A tyrosine on an exposed β-strand stands at the centre of this site, with a binder strand on one side of it and a binder helix on the other. It belongs to the target, a DUF4240 domain-containing protein from Micromonospora.

Target sequence: MDGPLTKDPESGWFSVRCVFRFAGEPLPTYEERITLWRAGGFEQAMALAEDEARKYAEMFDGCEYIGLAQGYRLYDEPGHGAEAFSLMRDSSLDPDSYLTSFFDTGDERQGRIDAQ

Starting minibinder, 72 residues: MYSIKVEVDIEVNEKGNLDVKVEVYLKDEDGNDEPVAFLTVKNLDPEAIYTVFPLIEFIVKFAKKRIRKLEQ

The predicted pose of the binder on its target:
């Protein structure tokens, strides 16, 4: 069939979080990168994201894609006001303690497993 | 009315470690499956399998939030 390029109307948008580790001193650094992909499904989206992740890691000495990728099918097309990523976590902590435990980079070592 | 389906695939790779895939679907009243979240963890030490369970919980909670939005 000699027609125009046909876009797949069944395609969707996916956000994928990939996790990376940079060797370093005194501690390694972890990076979580969220990338966006138009794909026909999760298998394609995850393959695209992991391929990009491996290429990204190769750009830096001591960087490793650690083989964890987490994908979500987006609710809306990416753009102004669109949700690109969502993480829901149950916790009995009050808000200030929750932020200190998960979002503060100070001396919030209470309750953590020290496996660094 | 929607329900949640979780598929977990675990394979032992050539190193004796685990390759884990998890896919979460919403099922509508007509029986259609819509995949909404996916997790992959590659080359996981079998003794660390317990680390997958919280990650599954996160993506199931995402699916529950999606259902509440669809039912508004």
């Amino acid at each position: 069939m000699d027609g125009p390029l046909t876009k797949d109307p069944e395609s969707g948008w996916f956000s994928v979080r990939c996790v990376f580790r940079f060797a370093g001193e005194p501690l390694p650094t972890y990076e979580e990168r969220i990338t966006l992909w138009r794909a026909g499904g999760f298998e394609q989206a995850m393959a695209l994201a992991e391929d990009e992740a491996r290429k990204y890691a190769e750009m830096f000495d001591g960087c490793e894609y650690i083989g964890l990728a987490q994908g979500y099918r987006l609710y809306d097309e990416p753009g102004h006001g669109a949700e690109a990523f969502s993480l829901m976590r149950d916790s009995s902590l009050d808000p200030d303690s929750y932020l200190t435990s998960f979002f503060d980079t100070g001396d919030e070592r209470q309750g953590r497993i020290d496996a660094q | 009315m929607y329900s949640i389906k979780v598929e977990v695939d675990i394979e032992v790779n050539e190193k004796g470690n685990l390759d884990v895939k998890v896919e979460v679907y919403l099922k509508d009243e007509d029986g259609n499956d819509e995949p909404v979240a996916f997790l992959t963890v590659k080359n996981l030490d079998p003794e660390a399998i317990y680390t997958v369970f919280p990650l599954i919980e996160f993506i199931v909670k995402f699916a529950k939030k999606r259902i509440r939005k669809l039912e508004q």

Every structure and binding effect described here is a computed prediction, and none is an experimental measurement.

In the starting model, the binder's third strand extends the target's sheet: binder Val36, Phe38, Thr40 and Lys42 make backbone hydrogen bonds with target Arg73, Gly71, Ala69 and Gly67, respectively. The binder's helix lies across target Gln70, the central Tyr72 and the loop from Glu83 to Asp90. All changes are to the binder, and each variant is compared with the parent sequence, meaning the best design up to that point.

With p.Ile59Met, in the helix, predicted binding is stronger. Ile59 rests against target Gln70 and Tyr72, whereas the methionine only grazes them, so the contacts do not explain the gain. An unbranched, flexible side chain may simply be easier to fit here. Met59 joins the parent sequence.

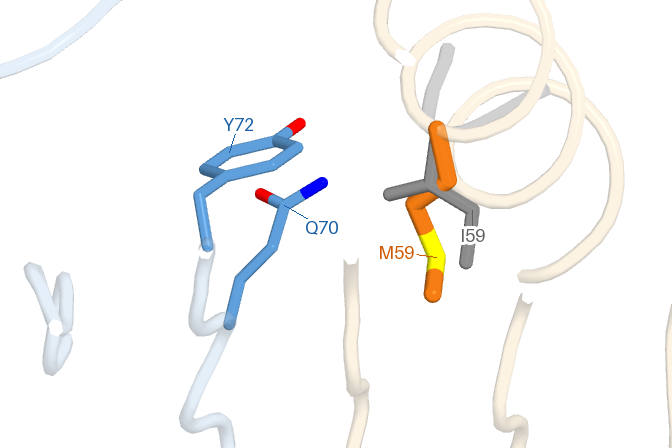
The p.Ile59Met change beside target Gln70 and Tyr72, with the old side chain in gray, the new one in orange and target residues in blue. Each close-up shows one of several predicted models, with close polar atoms joined by dashes; some don't hold up in repeat predictions, and the text doesn't count them.

The change p.Asp33Glu, in the third strand, leaves computed binding about level. Neither acid has a lasting contact with the target, so the extra methylene appears to have nothing to act on. The parent sequence keeps Asp33.

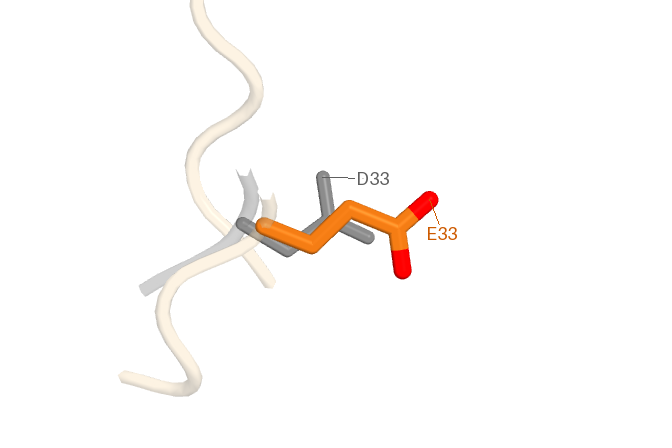
The p.Asp33Glu change, with no target residue near enough to be drawn.

Further along that strand, p.Phe38Lys makes little difference to the prediction and is not kept. Like the phenylalanine, the lysine lies against target Phe42 and Met46 and holds the backbone bond to Gly71, which suggests that its hydrocarbon stem can stand in for the ring. Elsewhere, binder Leu70 reaches target Tyr75, and binder Thr40 loses its packing against target Ala69.

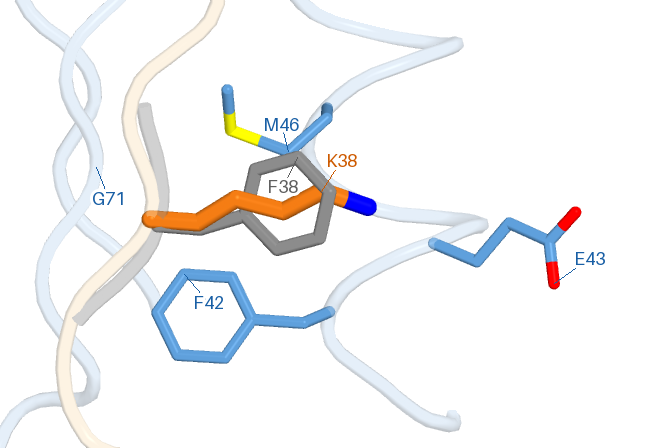
The p.Phe38Lys change with target Phe42, Glu43, Met46 and Gly71.

Reversing a charge on the same strand with p.Lys42Glu leaves predicted binding much as it is. Lys42 forms a salt bridge with target Glu50 but sits near the like charge of Arg54. The glutamate has an unfavorable neighbor in Glu50 instead, while keeping the backbone bond to target Gly67 and packing against that residue. Each charge seems to carry a cost in this mixed patch, and Lys42 stays.

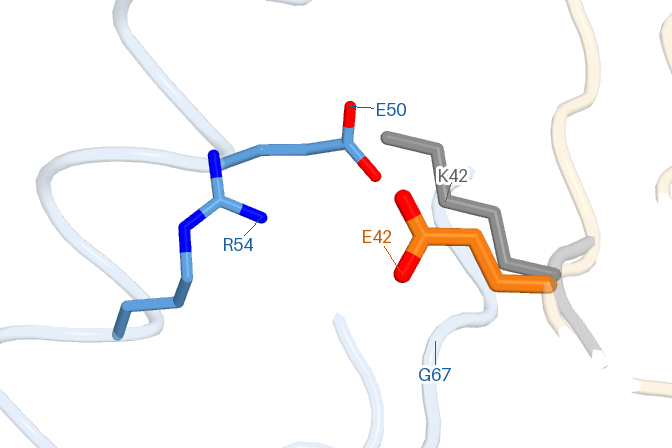
The p.Lys42Glu change with target Glu50, Arg54 and Gly67.

A variant combining p.Leu39Glu in the strand with p.Phe58Leu in the helix comes out behind in the prediction and is dropped. In the parent sequence, Leu39 covers target Leu68 and Gln70, and Phe58 leans on target Leu87 and Arg89. The variant cannot be placed reliably on the target, so its contacts are unknown. Burying a charge beside Leu68 is a plausible cost, but it cannot be separated from the loss of the ring.

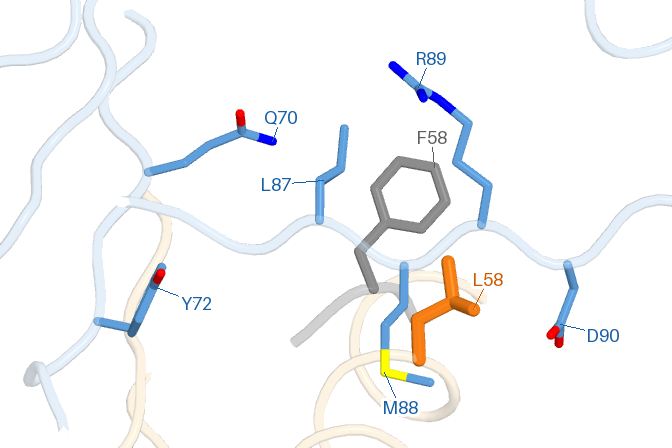
The p.Phe58Leu change with target Gln70, Tyr72 and Leu87 to Asp90.

Late in the helix, p.Arg66Val has no clear effect on computed binding. The valine still touches target Tyr75 but cannot make the arginine's hydrogen bond to the backbone of target Arg73, and binder Glu23 comes near the like charge of target Glu43. That hydrogen bond appears dispensable, though the parent sequence retains Arg66.

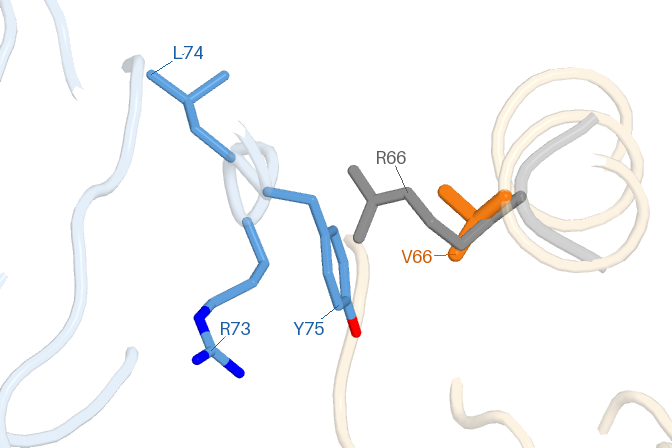
The p.Arg66Val change beside target Arg73, Leu74 and Tyr75.

The helix change p.Phe58Glu is predicted to strengthen binding. Where the ring lies against target Leu87 and Arg89, the glutamate forms salt bridges with target Arg17 and Arg89, hydrogen-bonds to Gln70 and still touches Leu87. Binder Leu70 also meets target Tyr75. The likely reason for the gain is that a spot lined by two arginines and an amide is better served by a carboxylate than by an aromatic ring. Glu58 is carried forward.

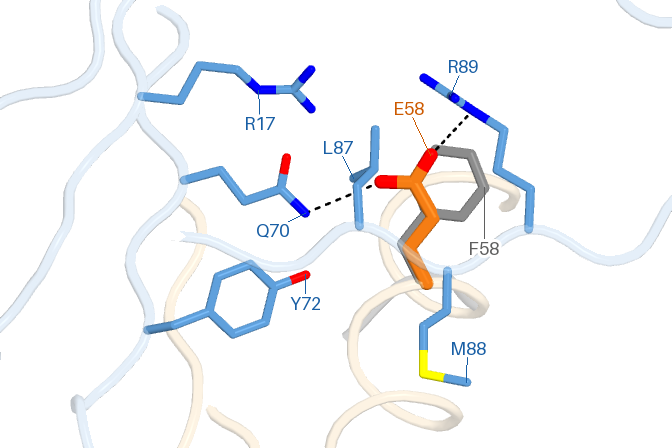
The p.Phe58Glu change among target Arg17, Gln70, Tyr72, Leu87, Met88 and Arg89.

When p.Ala37Gly and p.Thr40Val are made together in the strand, computed binding goes down, and neither is kept. Ala37 sets its methyl group against target Tyr72, while the glycine merely brushes target Phe42, Gly71 and Tyr72. Val40 preserves the backbone bond to target Ala69 and shifts its packing from Ala69 to Met46. Binder Lys21 gains contacts with target Glu43 and Met46, as does binder Glu23 with target Phe42. The missing methyl and a floppier strand may outweigh these additions, although neither change is tested alone.

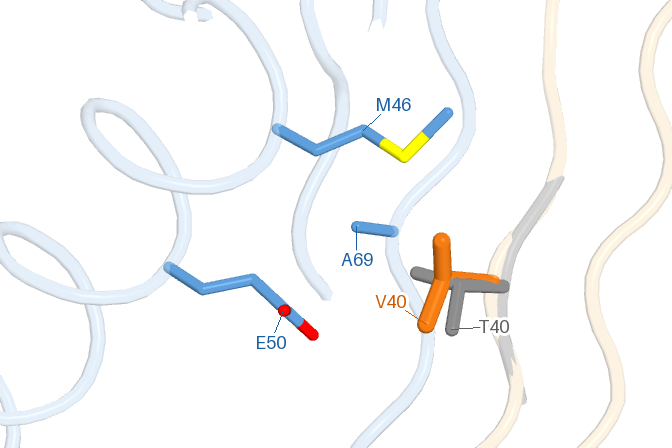
The p.Thr40Val change with target Met46, Glu50 and Ala69.

On the parent sequence that now carries Glu58, p.Lys42Glu comes out about even in the prediction and is not adopted. The salt bridge to target Glu50 again gives way to a pairing of like charges, with the backbone bond to target Gly67 intact and some packing added there. Binder Thr40 no longer nestles against target Ala69.

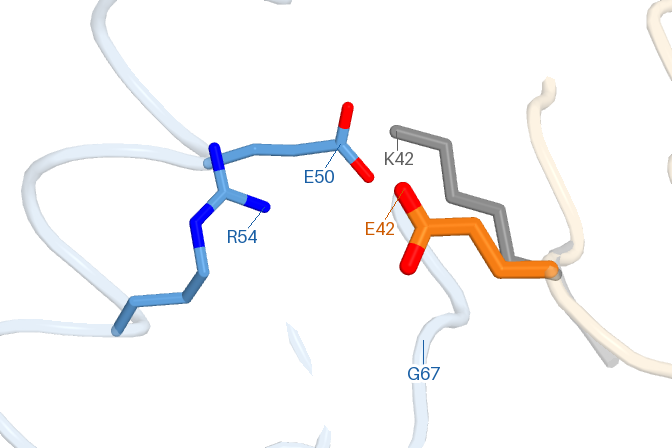
Target Glu50, Arg54 and Gly67 around the p.Lys42Glu change.

With p.Ala37Tyr and p.Leu39Phe together, predicted binding is far weaker, and the pair is discarded. Ala37 and Leu39 point from the same face of the strand, the first toward target Tyr72 and the second toward target Leu68 and Gln70. No dependable bound arrangement emerges for the variant. Two aromatic rings probably overfill this face and keep the strands from pairing, but the share due to each is unknown.

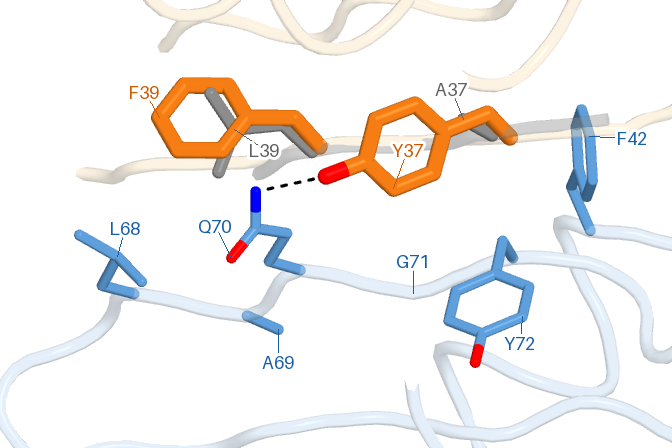
The p.Ala37Tyr and p.Leu39Phe changes with target Phe42 and Leu68 to Tyr72.

The strand changes p.Val36Met and p.Leu39Val are jointly predicted to weaken binding. Met36 keeps the backbone bond to target Arg73 and adds contact with Tyr75, while Val39 touches target Gln70 but no longer reaches Leu68. Binder Glu34 gains a salt bridge with target Arg73, and binder Glu57 nears the like charge of target Asp90. Binder Arg66 loses its bond to Arg73, and binder Leu70 leaves Tyr75. Uncovering Leu68 is one possible cause among these shifts, and the parent sequence stands.

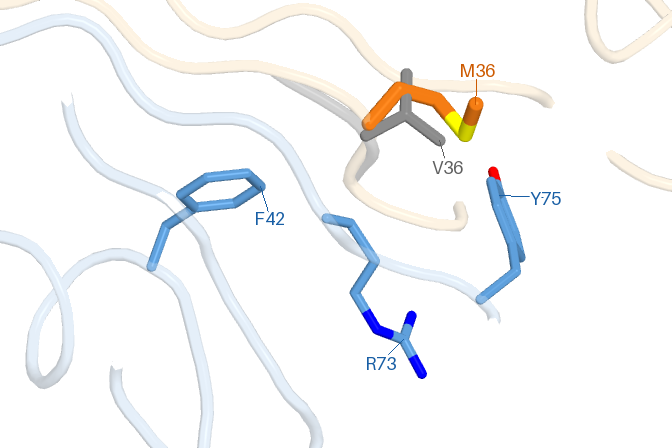
The p.Val36Met change with target Phe42, Arg73 and Tyr75.

Removing a charge with p.Lys42Leu leaves computed binding essentially unchanged. The leucine keeps the backbone bond to target Gly67 and rests against it, giving up both the attraction to target Glu50 and the repulsion from Arg54, which may roughly cancel. Packing between binder Thr40 and target Ala69 is also lost. The change is not retained.

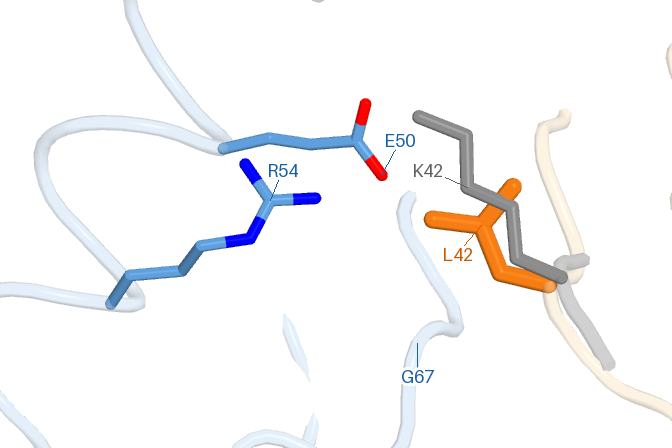
The p.Lys42Leu change with target Glu50, Arg54 and Gly67.

A variant with p.Thr40Leu in the strand and p.Lys61Ala in the helix comes out ahead in the prediction. Leu40 keeps the backbone bond to target Ala69 and lays its side chain on Met46. Ala61 stays in touch with target Met88 but gives up the lysine's salt bridge to Asp90. Binder Lys21 and Phe38 both gain contact with target Glu43, while binder Arg66 loses its bond to target Arg73 and binder Leu70 leaves target Tyr75. Better cover for Met46, less bulk against the loop, or both could account for the result. The two changes enter the parent sequence together.

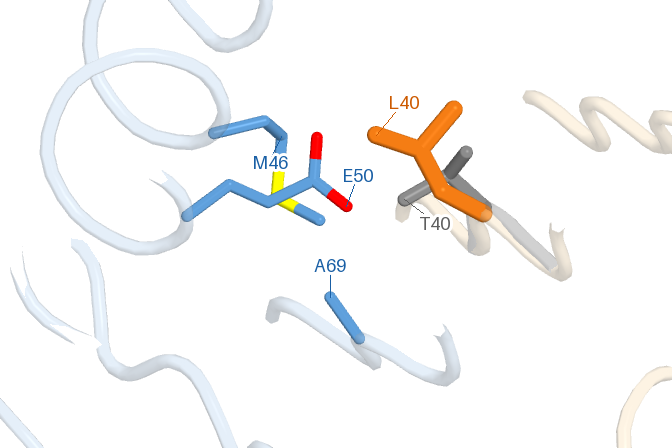
The p.Thr40Leu change with target Met46, Glu50 and Ala69.

With Leu40 and Ala61 in place, p.Lys42Glu makes computed binding go up, and it is carried forward. Its local contacts are those seen before: Glu42 bonds to and touches target Gly67, and sits near Glu50 without the lysine's salt bridge. The differences lie along the helix, where binder Leu55 gains packing and a backbone hydrogen bond with target Gln70, and binder Glu57 meets target Arg89. In exchange, binder Glu58 loses its bridge to Arg89, and binder Ala61 and Phe62 stop packing against target Met88 and Ser86, respectively. Since the same change is neutral on two earlier parent sequences, the gain may reflect a resettling of the helix that depends on this background.

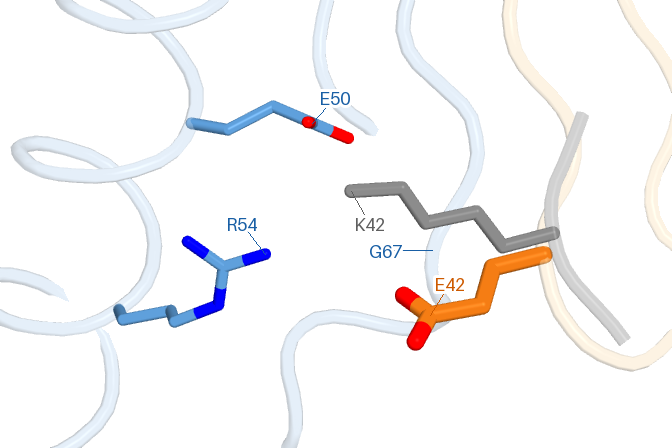
The p.Lys42Glu change beside target Glu50, Arg54 and Gly67.

Predicted binding is weaker with p.Met59Gln, so Met59 stays. The methionine now rests on target Tyr72, whereas the glutamine turns to target Gln70, hydrogen-bonding to it and to the backbone of Gly71. Binder Glu42 and Glu58 gain salt bridges with target Arg54 and Arg89, but binder Ala37, Leu39 and Val41 lose their respective packing with target Tyr72, Gln70 and Leu68. The added polar bonds apparently do not repay a looser fit along the strand.

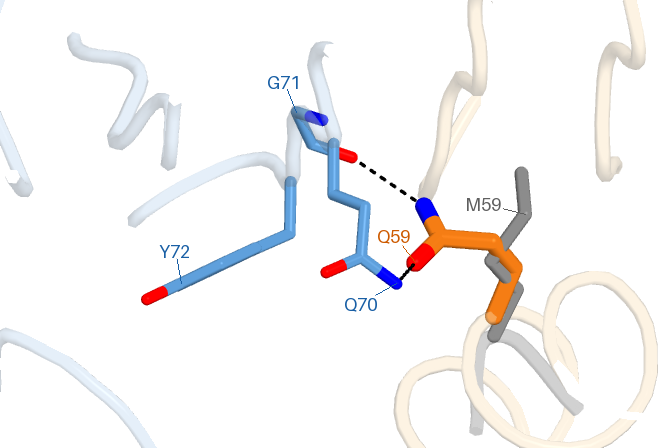
The p.Met59Gln change with target Gln70, Gly71 and Tyr72.

Also in the helix, p.Ala61Trp comes out behind in the prediction and is set aside. In the current parent sequence, Ala61 tucks against target Leu87 and Arg89 and makes a backbone hydrogen bond with Met88. The tryptophan instead lies on target Met88 and Asp90, hydrogen-bonding to the latter. Binder Glu58 regains its bridge to target Arg89, but binder Leu55 and Glu57 lose their hold on target Gln70 and Arg89. The large ring probably props the helix out of its close position.

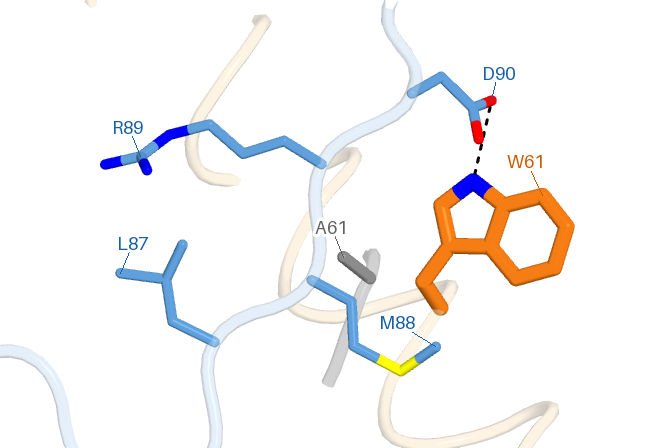
The p.Ala61Trp change with target Leu87, Met88, Arg89 and Asp90.

Back on the strand, p.Phe38His leaves predicted binding about the same, and Phe38 remains. The histidine reproduces the contacts with target Phe42 and Met46 and the backbone bond to Gly71. As with lysine here, a more polar side chain seems acceptable if it still offers some surface to that patch.

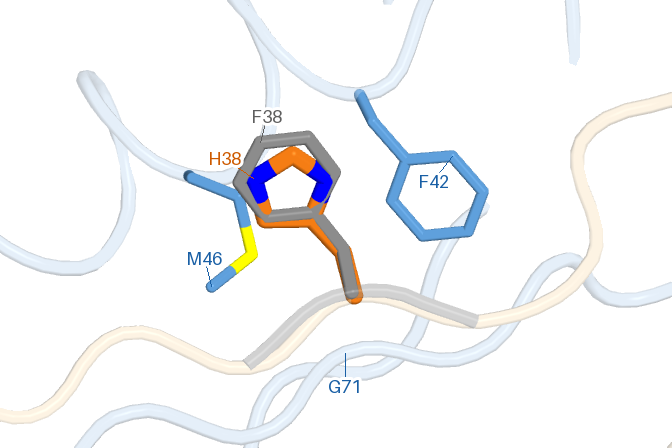
The p.Phe38His change with target Phe42, Met46 and Gly71.

The best design overall carries p.Thr40Leu, p.Lys42Glu, p.Phe58Glu, p.Ile59Met and p.Lys61Ala. It comes out far ahead of the start in the prediction, and its interface is modelled with confidence.

Final sequence: MYSIKVEVDIEVNEKGNLDVKVEVYLKDEDGNDEPVAFLLVENLDPEAIYTVFPLIEEMVAFAKKRIRKLEQ

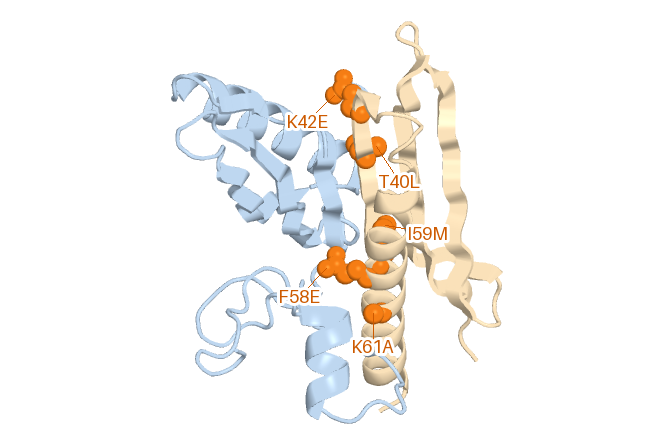
The whole final complex, with the target in pale blue, the binder in pale orange and the side chains that differ from the start as orange spheres.

The predictions favor a binder strand that pairs with the target's backbone from Gly67 to Arg73 and presents aliphatic side chains of fitting size. Binder Ala37 meets target Tyr72, binder Leu39 and Val41 cover target Leu68, and binder Leu40 lies on target Met46. Glycine or tyrosine at binder position 37 and glutamate, phenylalanine or valine at 39 all occur in variants with weaker predicted binding and are best avoided, though the evidence at 37, 39 and 40 comes only from paired changes. Binder position 38 accepts phenylalanine, lysine or histidine. Position 42 is also tolerant, with glutamate favored only once Leu40 and Ala61 are present.

On the binder's helix, the predictions favor glutamate at 58, facing target Arg17 and Gln70, methionine at 59 against target Tyr72, and a small residue at 61 beside target Leu87 to Arg89. Around these, the final model has binder Phe62 on target Tyr72, Phe85 and Leu87, and salt bridges from binder Glu57 to target Arg89, binder Lys65 to target Glu83, and binder Lys64 and Arg68 to target Asp90, none of them tested directly. Glutamine at 59 and tryptophan at 61 are the substitutions to avoid: each makes new hydrogen bonds, yet packing is lost elsewhere and computed binding goes down.